User: A loop histidine stands out beside the hydrophobic strands of this site on a bacterial cupin, my target for a 90-residue minibinder.

Target: MSETINKEMLIDAIDYQNGSVVSKQIMKKQNGNITLFAFDKDESLTEHTSPYEAAVYMVDGEMKITIGGNPYNVKAGEIMVMPANIPHGLKATVKSKMLLTMIK

Starting binder: MKIKDKSDGELLNFVLEAVVEQDPEFRNLSPKEGKNFVKQVRVKVIMGNEEALRAFKRYFRRAKLSPEDRREVLRLAKKYGIDLSEFYRR

How do they meet?

Advisor: That histidine is target H48, and the binder lays helix 2 beside it, across target V21, F37 and L45. Every structure and outcome here is predicted, and none is measured.

User: The start is my working design. Take M47F, G48S and E50F together. M47 rests on target F37, L45 and L100, loop residue G48 grazes target S50 and M102, and E50 in helix 3 meets target P51. Beneficial, detrimental or neutral?

Advisor: Strongly detrimental, by prediction. No reliable binding mode emerges. The larger side chains may crowd the site, but no single edit can be blamed.

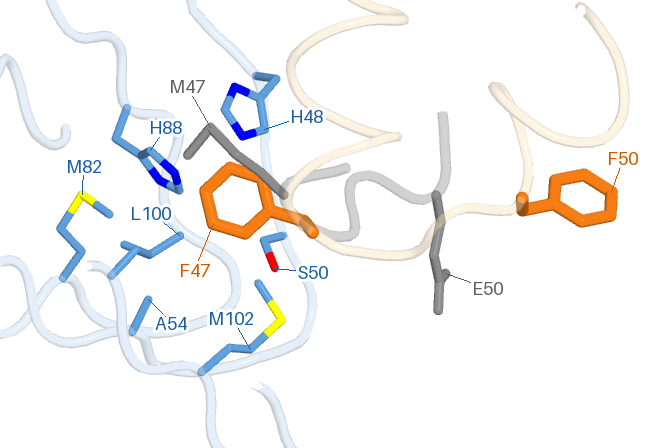
M47F and E50F appear near target H48, S50 and L100, with old side chains gray, new ones orange and target residues blue. Each close-up shows one of several predicted models, with close polar atoms joined by dashes; the text counts only contacts that most of the models share.

User: Q40, in helix 2, touches target L45 and hydrogen-bonds to target S44 and T46. True or false: Q40E would favor binding.

Advisor: True in the predictions, so this candidate becomes the working design. E40 loses the bond to target S44 but keeps the other contacts and packs against target T46, perhaps fitting that loop more closely.

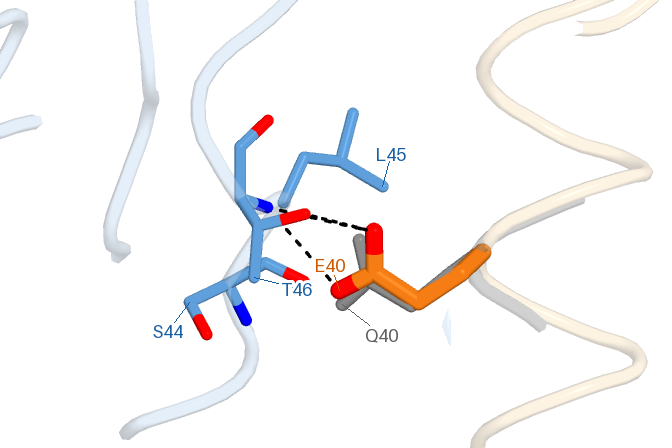
Q40E is shown with target S44, L45 and T46.

User: K39, in helix 2, touches target V21, forms a salt bridge with target E43 and bonds to target S44's backbone. In the following loop, G48 skims target S50 to Y52, and N49 contacts target H48 and T49. Does K39Y with G48F and N49V at least match the working design?

Advisor: No, it is predicted to fall far short, with no dependable placement. Lost polar contacts or crowding at binder position 48 could be responsible.

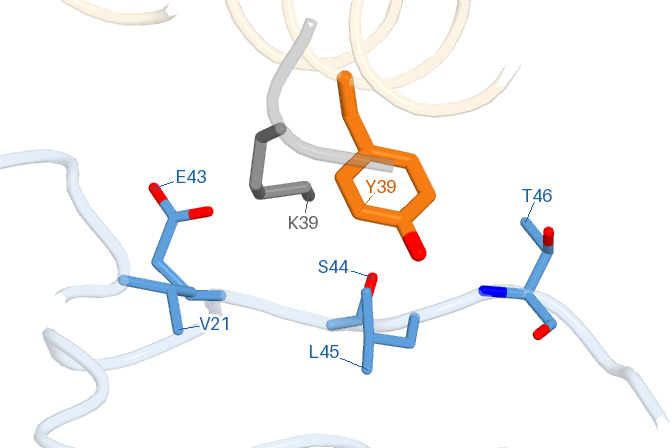
K39Y is overlaid on the earlier pose near target V21, E43 and S44.

User: How would you label K39L alone, which replaces that salt-bridging lysine?

Advisor: Detrimental to predicted binding. The pose is uncertain, plausibly because leucine offers a hydrophobic surface but no side-chain hydrogen bond.

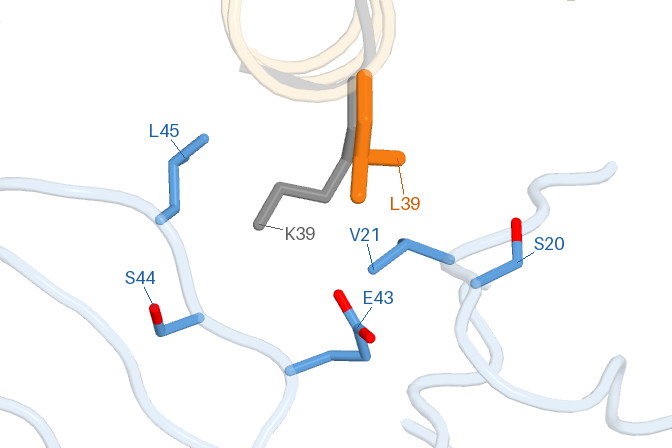
K39L is shown beside target V21, E43 and S44.

User: Y80, in helix 4, only brushes target Q25 and K28. True or false: Y80W would favor binding.

Advisor: False; predicted binding is about the same, so Y80 stays. W80 lies against target Q25 and its backbone bonds to target K28, apparently for little net gain.

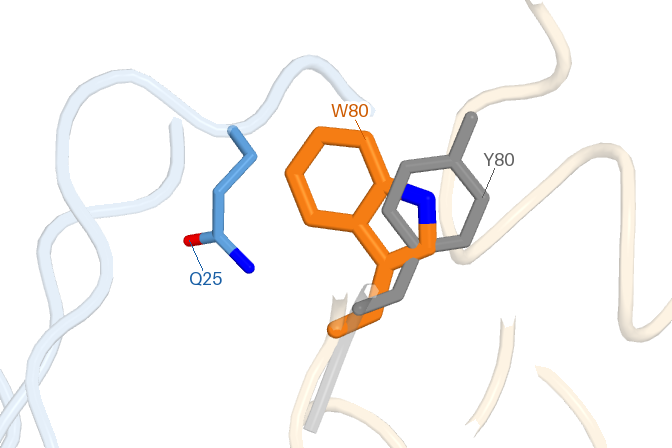
Y80W is shown next to target Q25.

User: M47, at the end of helix 2, now reaches target L90 and L100. I need something as good as the working design. Does M47L clear that bar?

Advisor: No, it is expected to fall short, and its placement is unclear. Both residues are hydrophobic, so methionine's longer, unbranched shape probably suits this recess better.

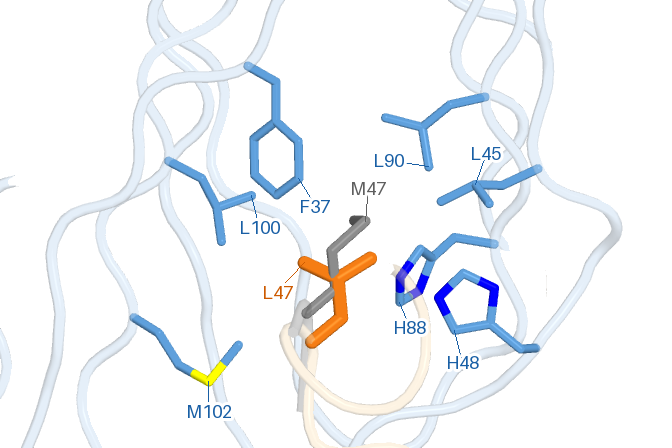
M47L appears among target F37, H48, L90 and L100.

User: K39A trims away the side chain contacting target V21, E43 and S44. Which label fits?

Advisor: Strongly detrimental, as computed, with no trustworthy pose. Alanine lacks lysine's polar group and even leucine's bulk, which may explain the larger loss.

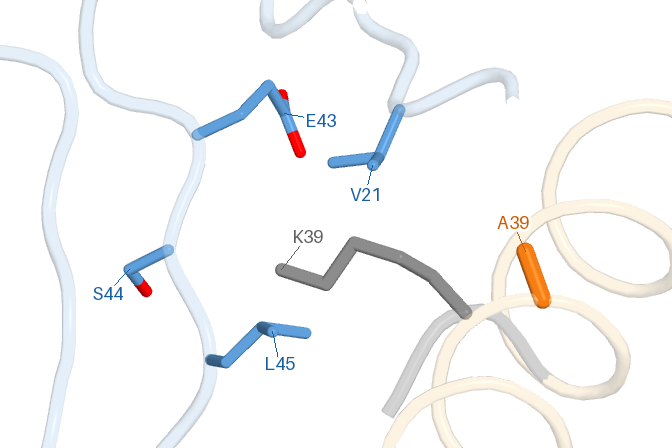
K39A is drawn with target V21, E43 and S44.

User: D8, in helix 1, hydrogen-bonds to target Q25. True or false: D8Y would favor binding.

Advisor: True, as modelled, and Y8 joins the working design. It packs against target Q25 and K28, whose long side chains likely give a ring useful surface to lie on.

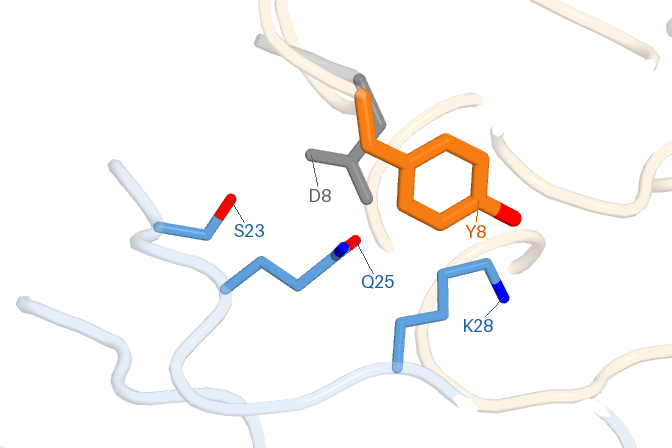
D8Y is shown with target S23, Q25 and K28.

User: Y8F removes the hydroxyl from that ring on target Q25 and K28. Does this candidate meet the new bar?

Advisor: Yes, it is a predicted match, though Y8 stays. F8 keeps only the contact with target K28, while binder M47 gains a backbone bond to target S50. The hydroxyl seems dispensable.

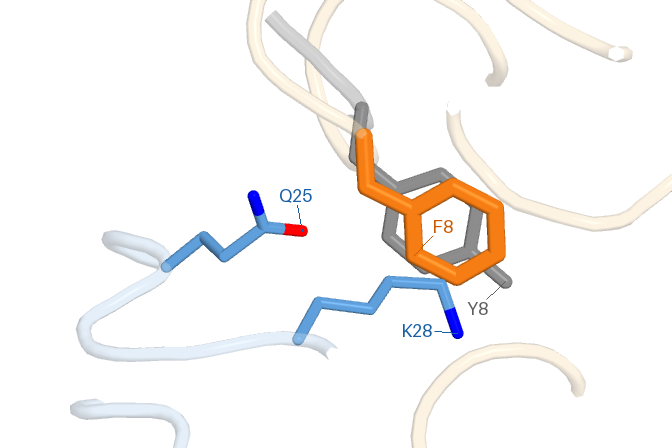
Y8F appears beside target Q25 and K28.

User: E40 sits against target L45 and hydrogen-bonds to target T46. Is E40G beneficial, detrimental or neutral?

Advisor: The prediction is strongly detrimental, without a convincing pose. Glycine has no side chain for those contacts and may also loosen helix 2.

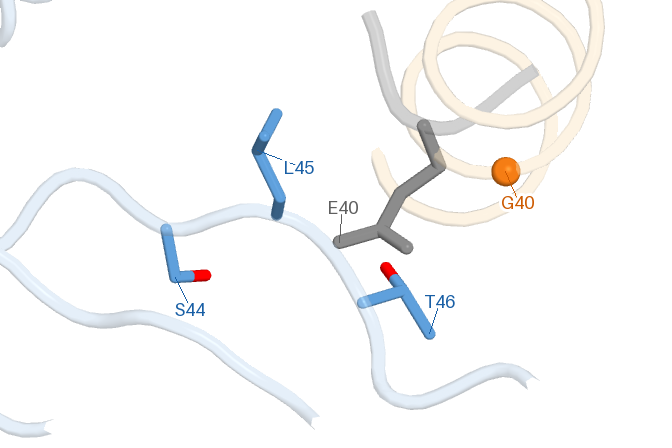
E40G is drawn with target S44, L45 and T46.

User: K44, in helix 2, contacts target L45, T46 and H48; M47 touches target H48, L90 and L100; Y80 meets target K28. True or false: combining K44R, M47I and Y80W would favor binding.

Advisor: False; it is predicted to disfavor binding greatly. R44 still reaches target T46 and H48, I47 touches target F37 and L100, and W80 meets target Q25, but binder N49 and E50 lose their packing. Y80W was neutral earlier, so suspicion falls on the other edits, without separating them.

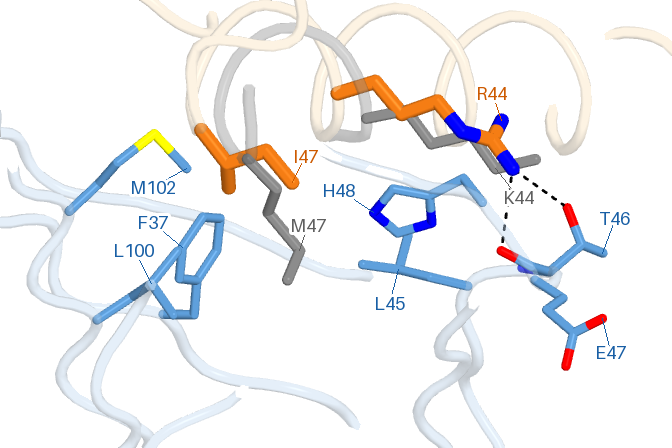
M47I and K44R appear near target F37, T46, H48 and L100.

User: E40 holds target L45 and T46, while E72 in helix 4 and R89 in the tail make no lasting target contact. Does E40Q with E72K and R89E clear the bar?

Advisor: No, its computed binding falls far short. Q40 regains the bond to target S44, while binder Y8 loses target K28 and binder I46 loses target T35. These modest shifts don't readily explain so large a drop.

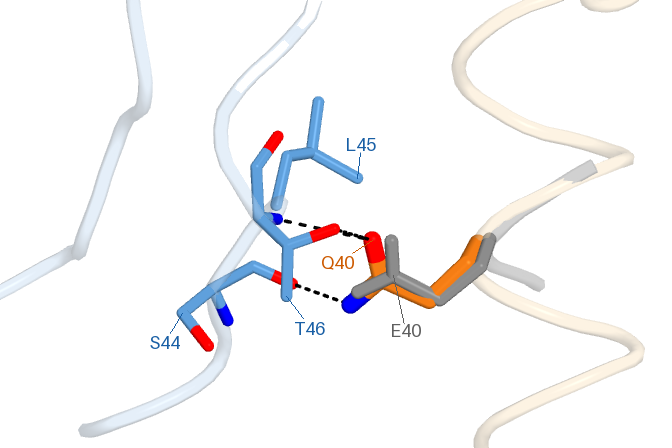
E40Q is shown against target S44, L45 and T46.

User: I46, in helix 2, rests on target T35 and F37. Choose a label for I46V.

Advisor: Detrimental, the predictions say. V46 keeps target F37 but loses target T35, suggesting that isoleucine's extra carbon helps span the strand.

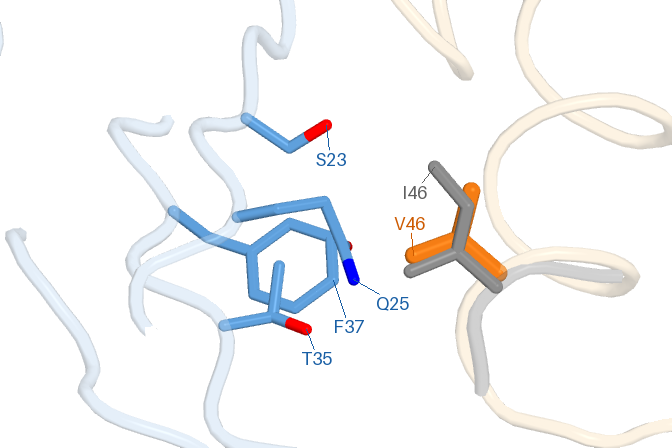
I46V appears beside target T35 and F37.

User: K44 lies along target L45 and H48 and bonds to target T46. True or false: K44H would favor binding.

Advisor: False; modelled binding weakens. H44 keeps the packing and bonds to target H48 and the backbone of target T46, but loses that threonine's side chain. The contacts alone don't show why this trade is unfavorable.

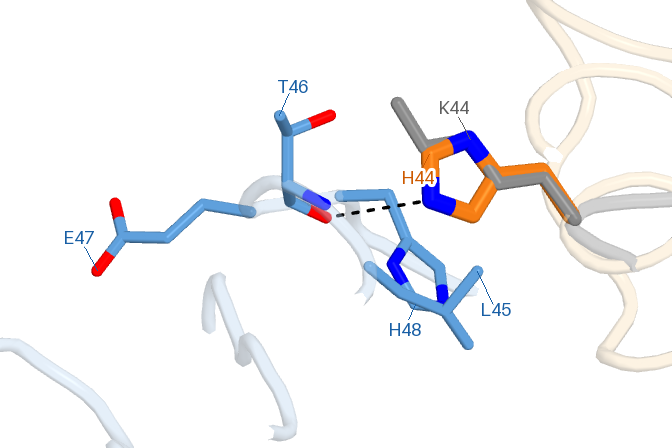
K44H is drawn with target L45, T46 and H48.

User: S7, in the loop before helix 1, has no consistent target partner. Is S7D at least as good as the working design?

Advisor: Yes, it is predicted to surpass it and is carried forward. D7 touches target Q25 and bonds to its backbone, while binder Y8 gains a backbone bond there and binder K35 bonds to target G19 and S20. Although binder V43 loses target V21, aspartate may help pin the strand by accepting a hydrogen bond.

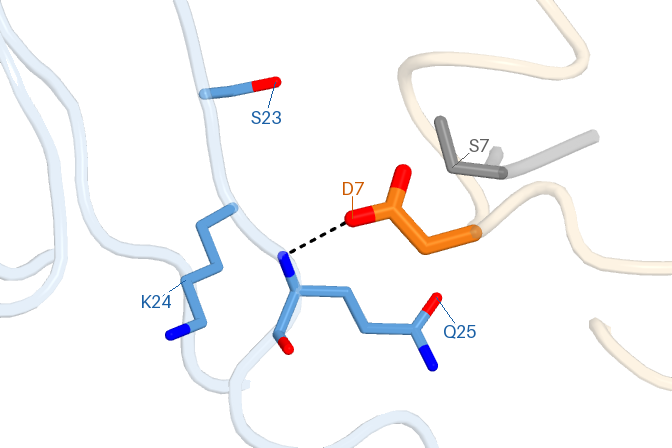
S7D is shown near target S23, K24 and Q25.

User: E40K reverses the charge facing target L45 and T46. What is its label?

Advisor: Strongly detrimental in the predictions, with no settled pose. Unlike glutamate or glutamine, lysine's charged side chain cannot accept hydrogen bonds, which this spot probably requires.

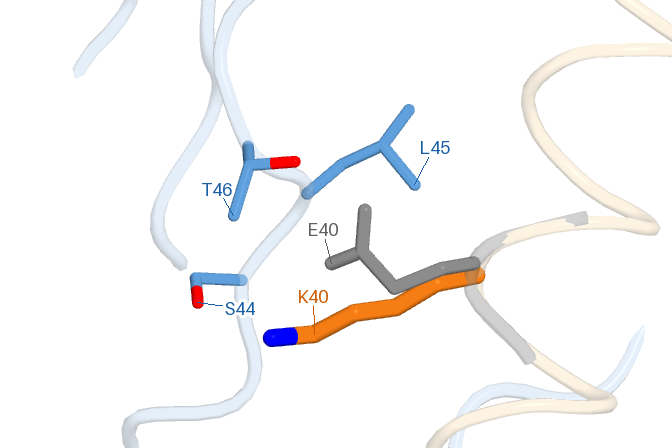
E40K is overlaid on the earlier pose beside target S44, L45 and T46.

User: F14, in helix 1, has no stable target contact; K39 meets target V21, E43 and S44; E40 meets target L45 and T46. True or false: F14L, K39D and E40Q together would favor binding.

Advisor: True, as computed, making this candidate the working design. D39 touches target V21 and bonds to its backbone, despite the like charge of target E43 nearby. Binder K32 now forms a salt bridge with that glutamate and replaces binder K35 at target G19. Q40 regains target S44, and V43 regains target V21. No edit earns sole credit, but position 39 may need hydrogen bonding more than positive charge.

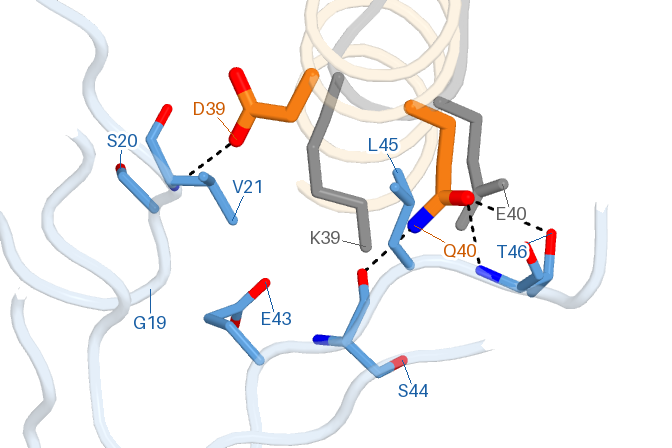
E40Q and K39D appear with target V21, E43, S44 and T46.

User: V43, in helix 2, nestles against target V21, F37 and L45. Does V43I reach the bar?

Advisor: Yes, it is expected to match it, so V43 stays. I43 touches the same hydrophobic patch, which valine seemingly covers well enough.

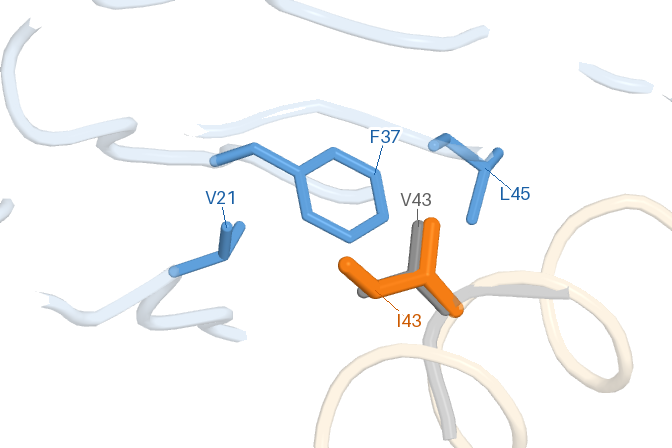
V43I is shown among target V21, F37 and L45.

User: K2, near the binder's N-terminus, has no regular target partner; Y8 contacts target Q25 and K28; G48 skims target T49 to Y52 and M102. Choose a label for K2R with Y8W and G48S.

Advisor: Strongly detrimental to predicted binding, with no credible placement. Every candidate replacing G48 fares this way, suggesting a tight space or a turn that needs glycine, though that edit is never isolated.

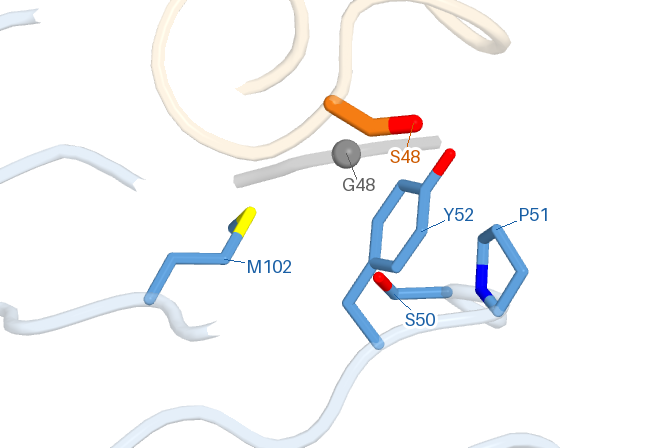
G48S appears near target S50, P51, Y52 and M102.

User: Which design is best overall?

Advisor: The one carrying S7D, D8Y, F14L and K39D, with position 40 back to glutamine. It is predicted to bind far better than the start, with a confidently modelled interface.

Final binder: MKIKDKDYGELLNLVLEAVVEQDPEFRNLSPKEGKNFVDQVRVKVIMGNEEALRAFKRYFRRAKLSPEDRREVLRLAKKYGIDLSEFYRR

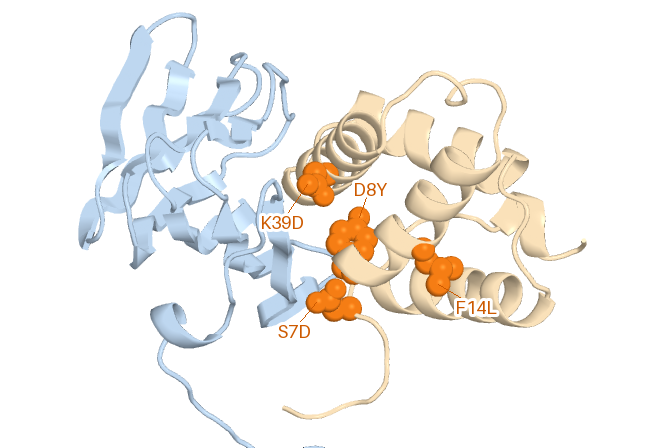
The final complex shows the target in pale blue and the binder in pale orange, with side chains changed from the start as orange spheres.

User: What does this target want from a binder?

Advisor: The predictions favor a hydrophobic face on helix 2: valine or isoleucine at 43 against target V21, F37 and L45, isoleucine at 46 across target T35 and F37, and methionine at 47 reaching target H48 and L100.

Around it, they favor a hydrogen-bond acceptor, glutamate or glutamine, at binder position 40 and lysine at 44, both facing target T46. Binder position 39 seems to need a polar side chain, with lysine there or at 32 pairing with target E43. Near target Q25 and K28, they favor aspartate at binder position 7 and tyrosine or phenylalanine at 8.

In the binder, they disfavor leucine or alanine at 39, glycine or lysine at 40, histidine at 44, valine at 46, branching at 47 and, less certainly, replacing glycine at 48.